# Shaping a minibinder against RuvA

Our target is RuvA, a bacterial protein that helps move Holliday junctions along DNA. The site is a patch of strands and loops with a helix at its edge, and our binder has 68 residues in three helices.

The target sequence: MSPIARLRGVVLERGPGWLIVEVGGLGLQVYASAAALSSAREGETVELHTHLVVRDESWALYGFPTREELELFRSLIGVGGVGPRLALALLSALGAPALSDAIARGDADALARTPGVGRKLAGRIVLELRGRLAAEAATPPEQREVLEALLALGYSRDEAREALRLADLPPDAPLEEKLRAVLRRLAR

The starting binder: SIEELKKEFKKAAKEMKKEIKKYAKSDAPVKQFKELVKEMEKKAKSEEAWASYIDFFENMIAQLKAQQ

Folding the sequences together gives this model.
């Protein structure tokens, strides 16, 4: 589980696959998906969902226009052989909805159309993520906030999902009420 | 005050460095972060700038801790 960070600032510069976003008078480089780039204009304020990646020789900030795209990015980089650059290429080539849908359907050929993604790697992505993303797609939007809160409290994703499924919560209930009900089930 | 925010900034920067070090296999990511801190100190002109940097670090620290 990871908290989702947001970055808000004026776009100082755009380039191939990156933005410079002003924070406190300082320009921060953010590697960005095609969707994030298309929503960003120099001189205008952007708000991005960001993820920090720390690797052997550097750290880098990656930015996305939606939480859904960020979450898919995080899932992708967890697959062996998929680094941040390739995950960004997949998201930019297909878009988050189509990529998620292709994974859930097992459509490795759709992924393999992305340069740098061969048939073998595409198959691994589908194999490792299919069940997880299908289950996430089945989670109603009103329950996603509760799921994230349970993950922040230290429950596994599987425990949290099962508890949410069994609780059958009213969709209009306040977050606090939903969370209390689910926690009662988990404390059994 | 700016002095309180500077103290908070230095504390957050120290914690951020600690978290980066857990993932880094070399000194390079830590050196990169130290250069960012130096640039932030040079650019900060207002309480809002310091607060923005603290907020950025706190969000990133929480993210790094949650990655296990």
């Amino acid at each position: 589980m990871s908290p989702i960070a947001r970055l808000r600032g004026v776009v100082l510069e755009r380039g191939p696959g990156w933005l410079i976003v002003e924070v406190g008078g300082l320009g921060l480089q953010v590697y960005a998906s095609a969707a994030a780039l298309s929503s960003a204009r120099e001189g205008e304020t952007v708000e991005l969902h960001t993820h920090l990646v720390v690797r052997d020789e550097s750290w880098a900030l990656y930015g996305f226009p939606t939480r859904e795209e960020l979450e898919l990015f995080r899932s992708l980089i967890g697959v062996g052989g998929v680094g941040p650059r390739l995950a960004l290429a997949l998201l930019s080539a297909l878009g988050a909805p189509a990529l998620s849908d292709a994974i859930a359907r097992g459509d490795a050929d759709a992924l393999a159309r992305t340069p740098g993604v061969g048939r073998k790697l595409a198959g691994r992505i589908v194999l490792e993520l299919r069940g997880r993303l299908a289950a996430e797609a089945a989670t109603p939007p009103e329950q996603r906030e509760v799921l994230e809160a349970l993950l922040a409290l230290g429950y596994s994703r599987d425990e949290a999902r099962e508890a949410l499924r069994l609780a059958d919560l009213p969709p209009d209930a306040p977050l606090e009420e939903k969370l209390r009900a689910v926690l009662r089930r988990l404390a059994r | 005050s700016i002095e309180e925010l500077k103290k908070e900034f230095k504390k957050a920067a120290k914690e951020m460095k600690k978290e980066i070090k857990k993932y880094a296999k070399s000194d390079a990511p830590v050196k990169q972060f130290k250069e960012l801190v130096k640039e932030m100190e040079k650019k900060a002109k207002s309480e809002e700038a310091w607060a923005s940097y603290i907020d950025f670090f706190e969000n990133m620290i929480a993210q790094l801790k949650a990655q296990q």

Binder helix 2 lies along RuvA Asp56 to Trp59, while helix 3 crosses RuvA Leu7, Leu28, Leu52 and Leu61. Every structure here is predicted, and each edit's effect is inferred from a computed assessment of the interface, with nothing measured. Each step edits the best binder so far, which we call the reference.

## Step 1: p.Phe33Leu, p.Ser46Asp, p.Tyr53Gln

Binder Phe33 rests on RuvA Trp59, and Ser46 has no stable partner. Binder Tyr53 covers RuvA Val23, Gly24 and Leu26, hydrogen-bonding to the Gly24 backbone.

The calculation strongly disfavors this trio. No reliable pose emerges, so contacts cannot tell us which edit is responsible.

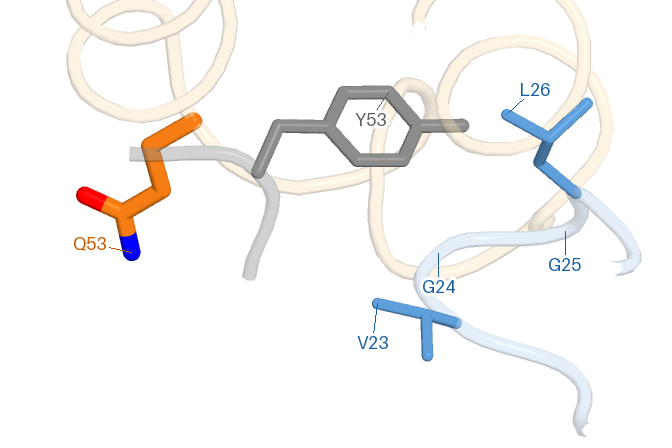
Here p.Tyr53Gln is overlaid on the earlier pose near RuvA Val23 to Leu26, with the old side chain gray, the new orange and the target blue. Here and below, any dashes link polar atoms that lie close in one sampled model; the text follows the consensus of the predictions, so the two can differ.

## Step 2: p.Tyr23Val, p.Ala28Gly, p.Ala66Glu

Binder Tyr23 touches RuvA Val54, Ala28 touches RuvA Glu57, and Ala66, in helix 3, meets RuvA Ser2 and Pro3.

This set is favored and becomes the reference. Binder Val23 keeps its predecessor's contact, Gly28 only grazes its neighbor, and Glu66 forms a salt bridge with RuvA Arg74. Pairing opposite charges plausibly helps, although no edit is tested alone.

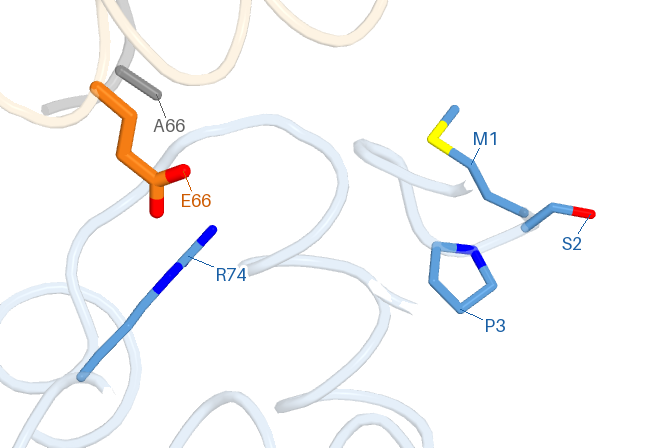
We see p.Ala66Glu with RuvA Ser2, Pro3 and Arg74.

## Step 3: p.Tyr53Leu, p.Gln63Leu, p.Glu66Asp

Binder Tyr53 hydrogen-bonds to the backbone of RuvA Gly24, and Gln63 to that of RuvA Thr50 and Leu52. Binder Glu66 holds the salt bridge.

The result is heavily disfavored. Binder Asp66 keeps the bridge and both leucines pack, but the backbone hydrogen bonds vanish. Leucine has no polar group to offer, which may explain the cost.

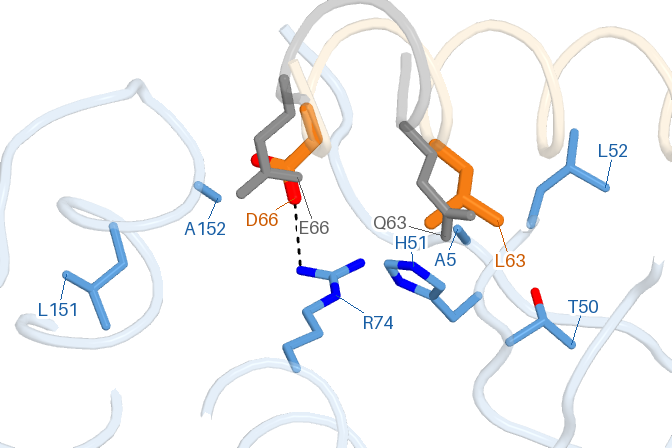
The edits p.Gln63Leu and p.Glu66Asp appear with RuvA Thr50, His51, Leu52 and Arg74.

## Step 4: p.Met60Phe, p.Ala62Tyr, p.Gln63Met

In helix 3, Met60 sits on RuvA Leu52, Ala62 lacks a steady contact, and Gln63 bonds to the target backbone.

The calculation disfavors the combination. Binder Phe60 spreads across RuvA Ala5, Thr50 to Leu52 and Leu61, and Tyr62 bonds to the RuvA Met1 backbone. Yet Met63 loses glutamine's hydrogen bonds, and extra packing apparently does not compensate.

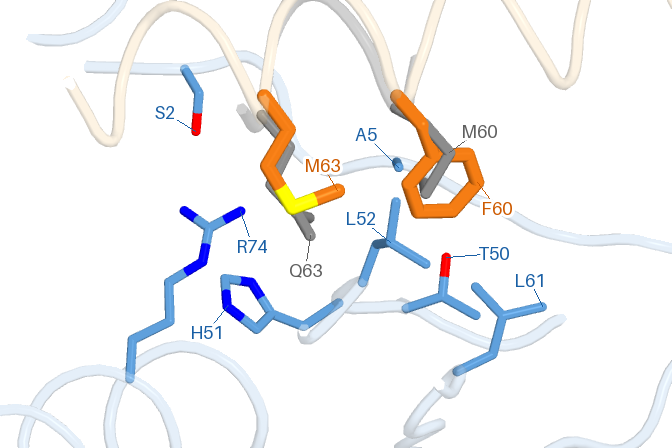
Around p.Gln63Met and p.Met60Phe are RuvA Ala5, Thr50, His51, Leu52 and Leu61.

## Step 5: p.Lys25Tyr, p.Ala49Asn, p.Gln67Met

Binder Lys25 brushes RuvA Asp56, Ala49 lies against RuvA Gly24, and Gln67 hydrogen-bonds to RuvA His51 and the Leu52 backbone.

These edits are sharply disfavored, leaving no dependable pose. Methionine cannot reproduce the amide's bonds, and asparagine may crowd the glycine, but both explanations are guesses.

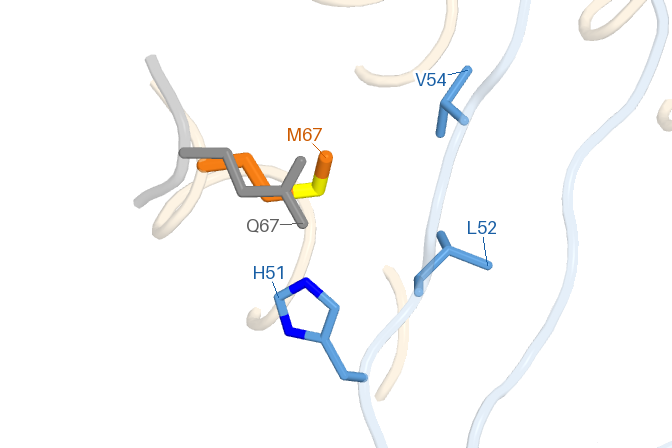
This view shows p.Gln67Met with RuvA His51, Leu52 and Val54.

## Step 6: p.Pro29Tyr, p.Gln32Met, p.Leu36Val

All three helix 2 residues meet RuvA Trp59: Pro29 and Gln32 through hydrogen bonds, Leu36 through packing. Binder Pro29 also nestles against RuvA Val54 and Asp56 to Ser58.

The calculation strongly disfavors the variant and cannot place it with confidence. Replacing a compact ring and a polar amide together may spoil the fit to this loop.

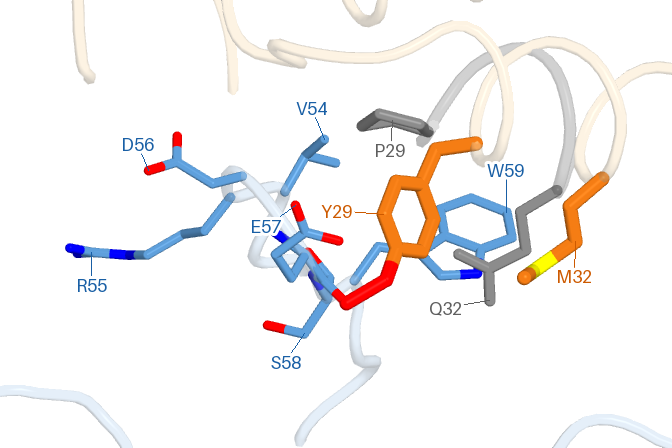
RuvA Val54 to Trp59 accompany p.Pro29Tyr and p.Gln32Met.

## Step 7: p.Gln32Pro, p.Phe33Tyr, p.Leu64Phe

Binder Gln32 bonds to the RuvA Trp59 backbone, Phe33 now only skims that residue, and Leu64 touches RuvA Leu52.

The set is disfavored by a wide margin. Binder Tyr33 packs on the tryptophan and Phe64 reaches RuvA Val54, but Pro32 loses the hydrogen bond, and binder Ser26 loses its bond to RuvA Asp56. Proline, lacking a backbone NH, may distort helix 2.

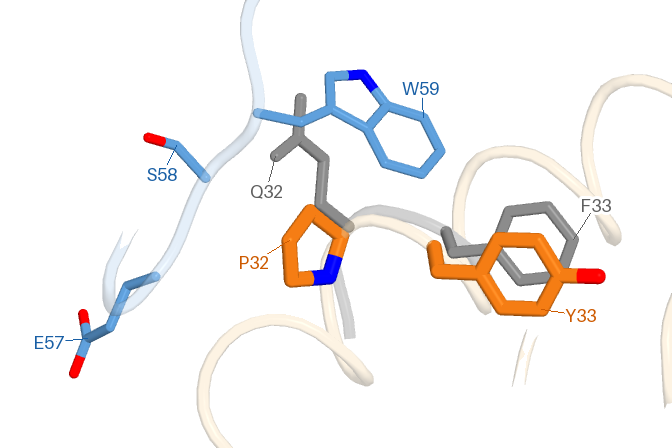
The edits p.Gln32Pro and p.Phe33Tyr are drawn with RuvA Glu57, Ser58 and Trp59.

## Step 8: p.Ser26Phe, p.Ser52Ile, p.Leu64Gly

From a binder loop, Ser26 bonds to the RuvA Asp56 backbone. Binder Ser52 grazes RuvA Val23 and Gly24, and Leu64 covers RuvA Leu52.

This variant is disfavored. Binder Ile52 packs more fully, but Phe26 merely leans on the aspartate and Gly64 loses steady contact. Giving up a hydrogen bond and hydrophobic cover probably outweighs the gain.

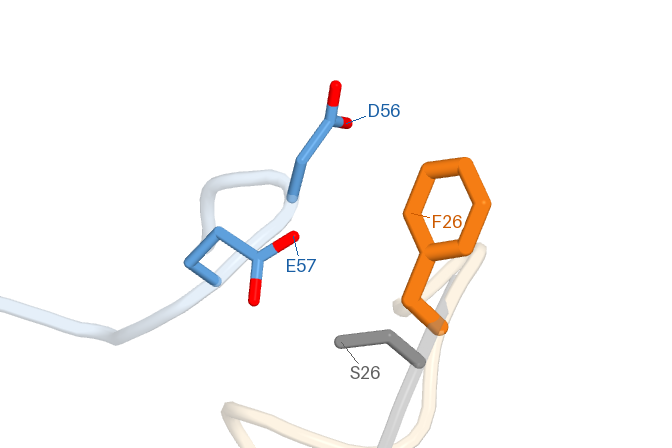
We see p.Ser26Phe beside RuvA Asp56 and Glu57.

## Step 9: p.Glu39Trp, p.Tyr53Asn, p.Asn59Ile

Binder Glu39 contacts RuvA Leu26, Tyr53 bonds to RuvA Gly24, and Asn59 touches RuvA Ala5.

The calculation heavily disfavors these edits, and the pose is uncertain. Tryptophan could be too bulky, or asparagine too short to reach the backbone.

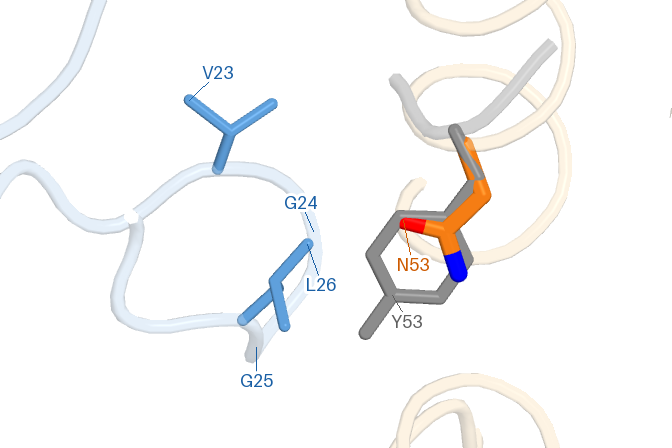
This close-up shows p.Tyr53Asn with RuvA Val23 to Leu26.

## Step 10: p.Glu39Leu, p.Met40Ile, p.Phe56Tyr

Binder Glu39 and Met40 lie on RuvA Leu26, while Phe56 sits among RuvA Leu7, Leu28 and Leu61.

Conservative as two of these edits look, the set is strongly disfavored, with no trustworthy pose. One possibility is that tyrosine's hydroxyl finds no partner among the leucines.

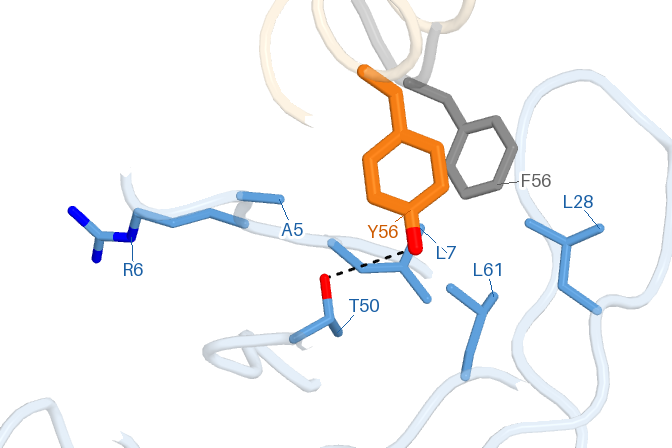
RuvA Leu7, Leu28 and Leu61 are drawn around p.Phe56Tyr.

## Step 11: p.Leu36Met, p.Glu39Lys, p.Tyr53Val

Binder Leu36 meets RuvA Trp59, Glu39 meets RuvA Leu26, and Tyr53 bonds to RuvA Gly24.

Again the variant is sharply disfavored and cannot be placed reliably. Valine offers no side-chain hydrogen bond, though the charge reversal at binder position 39 could matter as much.

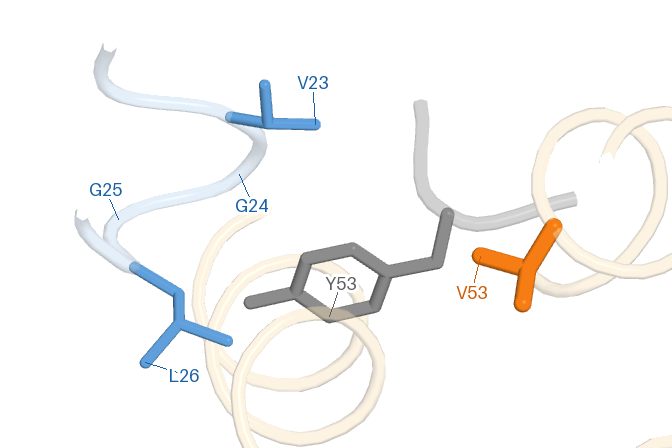
Here p.Tyr53Val is overlaid on the earlier pose near RuvA Val23 to Leu26.

## Step 12: p.Ile20Leu, p.Ala51Glu, p.Ser52Ala

Binder Ile20, in helix 1, just reaches RuvA Trp59. Binder Ala51 has no steady partner, and Ser52 skims RuvA Val23 and Gly24.

The calculation favors this set, giving us a new reference. Binder Leu20 packs on RuvA Val54 and Trp59, and Met60 also gains the tryptophan, while Glu51 and Ala52 add no contacts. Better hydrophobic packing is a plausible reason, and alanine may also steady the helix.

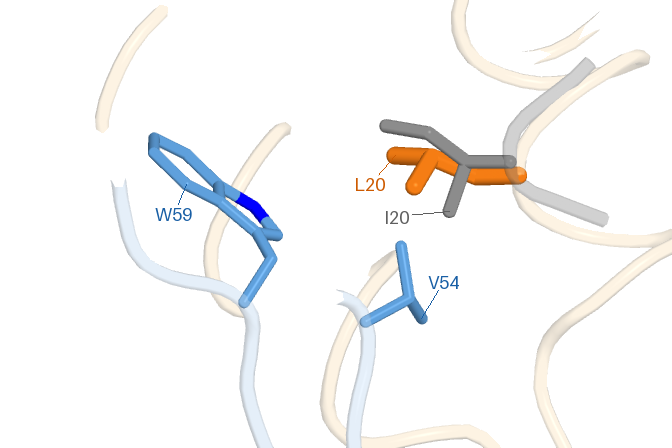
The edit p.Ile20Leu appears with RuvA Val54 and Trp59.

## Step 13: p.Val23Ile, p.Leu36Pro, p.Glu66Arg

Binder Val23 touches RuvA Val54, and Leu36 touches RuvA Trp59. In this reference, binder Glu66 lies against RuvA Ser2 and Pro3.

The trio is heavily disfavored and yields no convincing pose. Proline may break helix 2, and arginine may repel nearby RuvA Arg74.

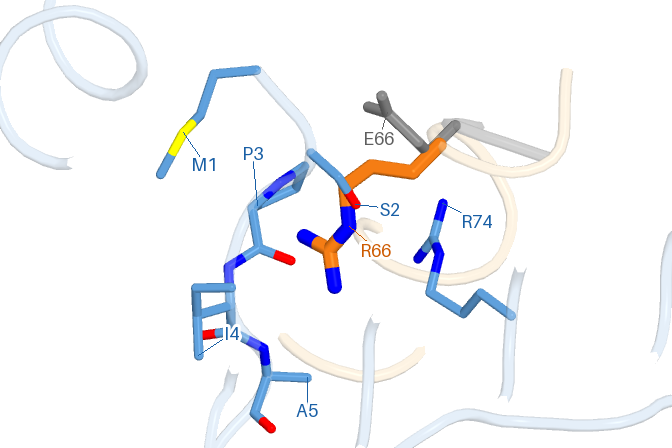
Overlaid on the earlier pose, p.Glu66Arg is shown with RuvA Ser2, Pro3 and Arg74.

## Step 14: p.Phe33Leu, p.Lys43Ala, p.Tyr53Gln

Binder Phe33 grazes RuvA Trp59, and Lys43 brushes RuvA Gly24 to Leu26. Binder Tyr53 packs on RuvA Val23 and Gly24, bonding to the latter's backbone.

This combination is favored and becomes the reference. Binder Leu33 stays in light contact, Ala43 settles on RuvA Gly25 and Leu26, and Gln53 preserves the backbone bond, suggesting that the ring is dispensable.

Two of these edits also appeared in step 1. Their different fate could reflect p.Lys43Ala, the absence of p.Ser46Asp, or the edits adopted since.

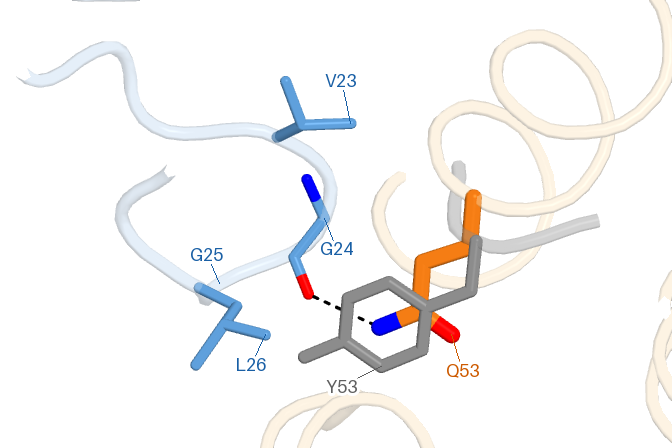
We see p.Tyr53Gln with RuvA Val23 to Leu26.

## Step 15: p.Pro29Leu, p.Asp55Trp, p.Gln67Tyr

Binder Pro29 fits the target loop and bonds through its backbone to RuvA Trp59. Binder Asp55 has no steady contact, and Gln67 bonds to the RuvA Leu52 backbone.

The calculation strongly disfavors the set. Binder Trp55 gains RuvA Arg6 and Leu7, and Tyr67 adds a bond to the RuvA Val54 backbone. However, Leu29 and Gln32 both lack the earlier bonds to RuvA Trp59, which is the likely cost.

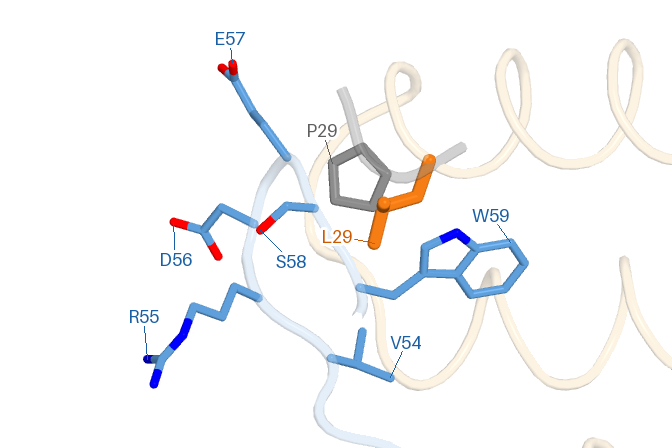
The edit p.Pro29Leu is drawn with RuvA Val54 to Trp59.

## What RuvA wants from a binder

The best design carries the edits of steps 2, 12 and 14, and the calculation strongly favors it over the start. Its interface is predicted with confidence, but whether it binds is unknown.

The final sequence: SIEELKKEFKKAAKEMKKELKKVAKSDGPVKQLKELVKEMEKAAKSEEAWEAQIDFFENMIAQLKEQQ

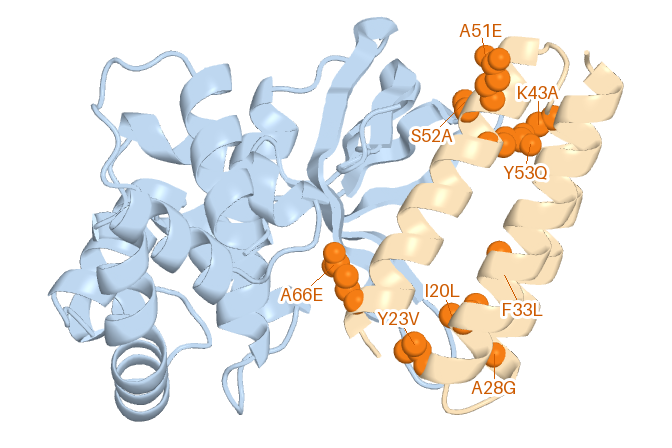
The final complex shows RuvA in pale blue and the binder in pale orange, with side chains that differ from the start as orange spheres.

The predictions favor a hydrophobic center: binder Phe56 among RuvA Leu7, Leu28 and Leu61, Met60 and Leu64 on RuvA Leu52, and Leu20, Val23 and Leu36 around RuvA Val54 and Trp59.

Around that center, they favor hydrogen bonds to the target backbone. Binder Ser26 serves RuvA Asp56, Gln32 serves RuvA Trp59, and Gln63 and Gln67 serve the strand at RuvA Thr50 to Leu52. Binder position 53 suits a long donor, glutamine or tyrosine, facing RuvA Gly24. Compact Pro29 fits the target loop, small alanines at 43 and 49 suit the target's glycines, and acidic Glu66 complements RuvA Arg74.

Since edits always came in threes, the cautions are inferences. The predictions argue against trading backbone hydrogen bonds for bulk, adding prolines within helix 2, burying a hydroxyl at binder position 56, or facing RuvA Arg74 with a positive charge.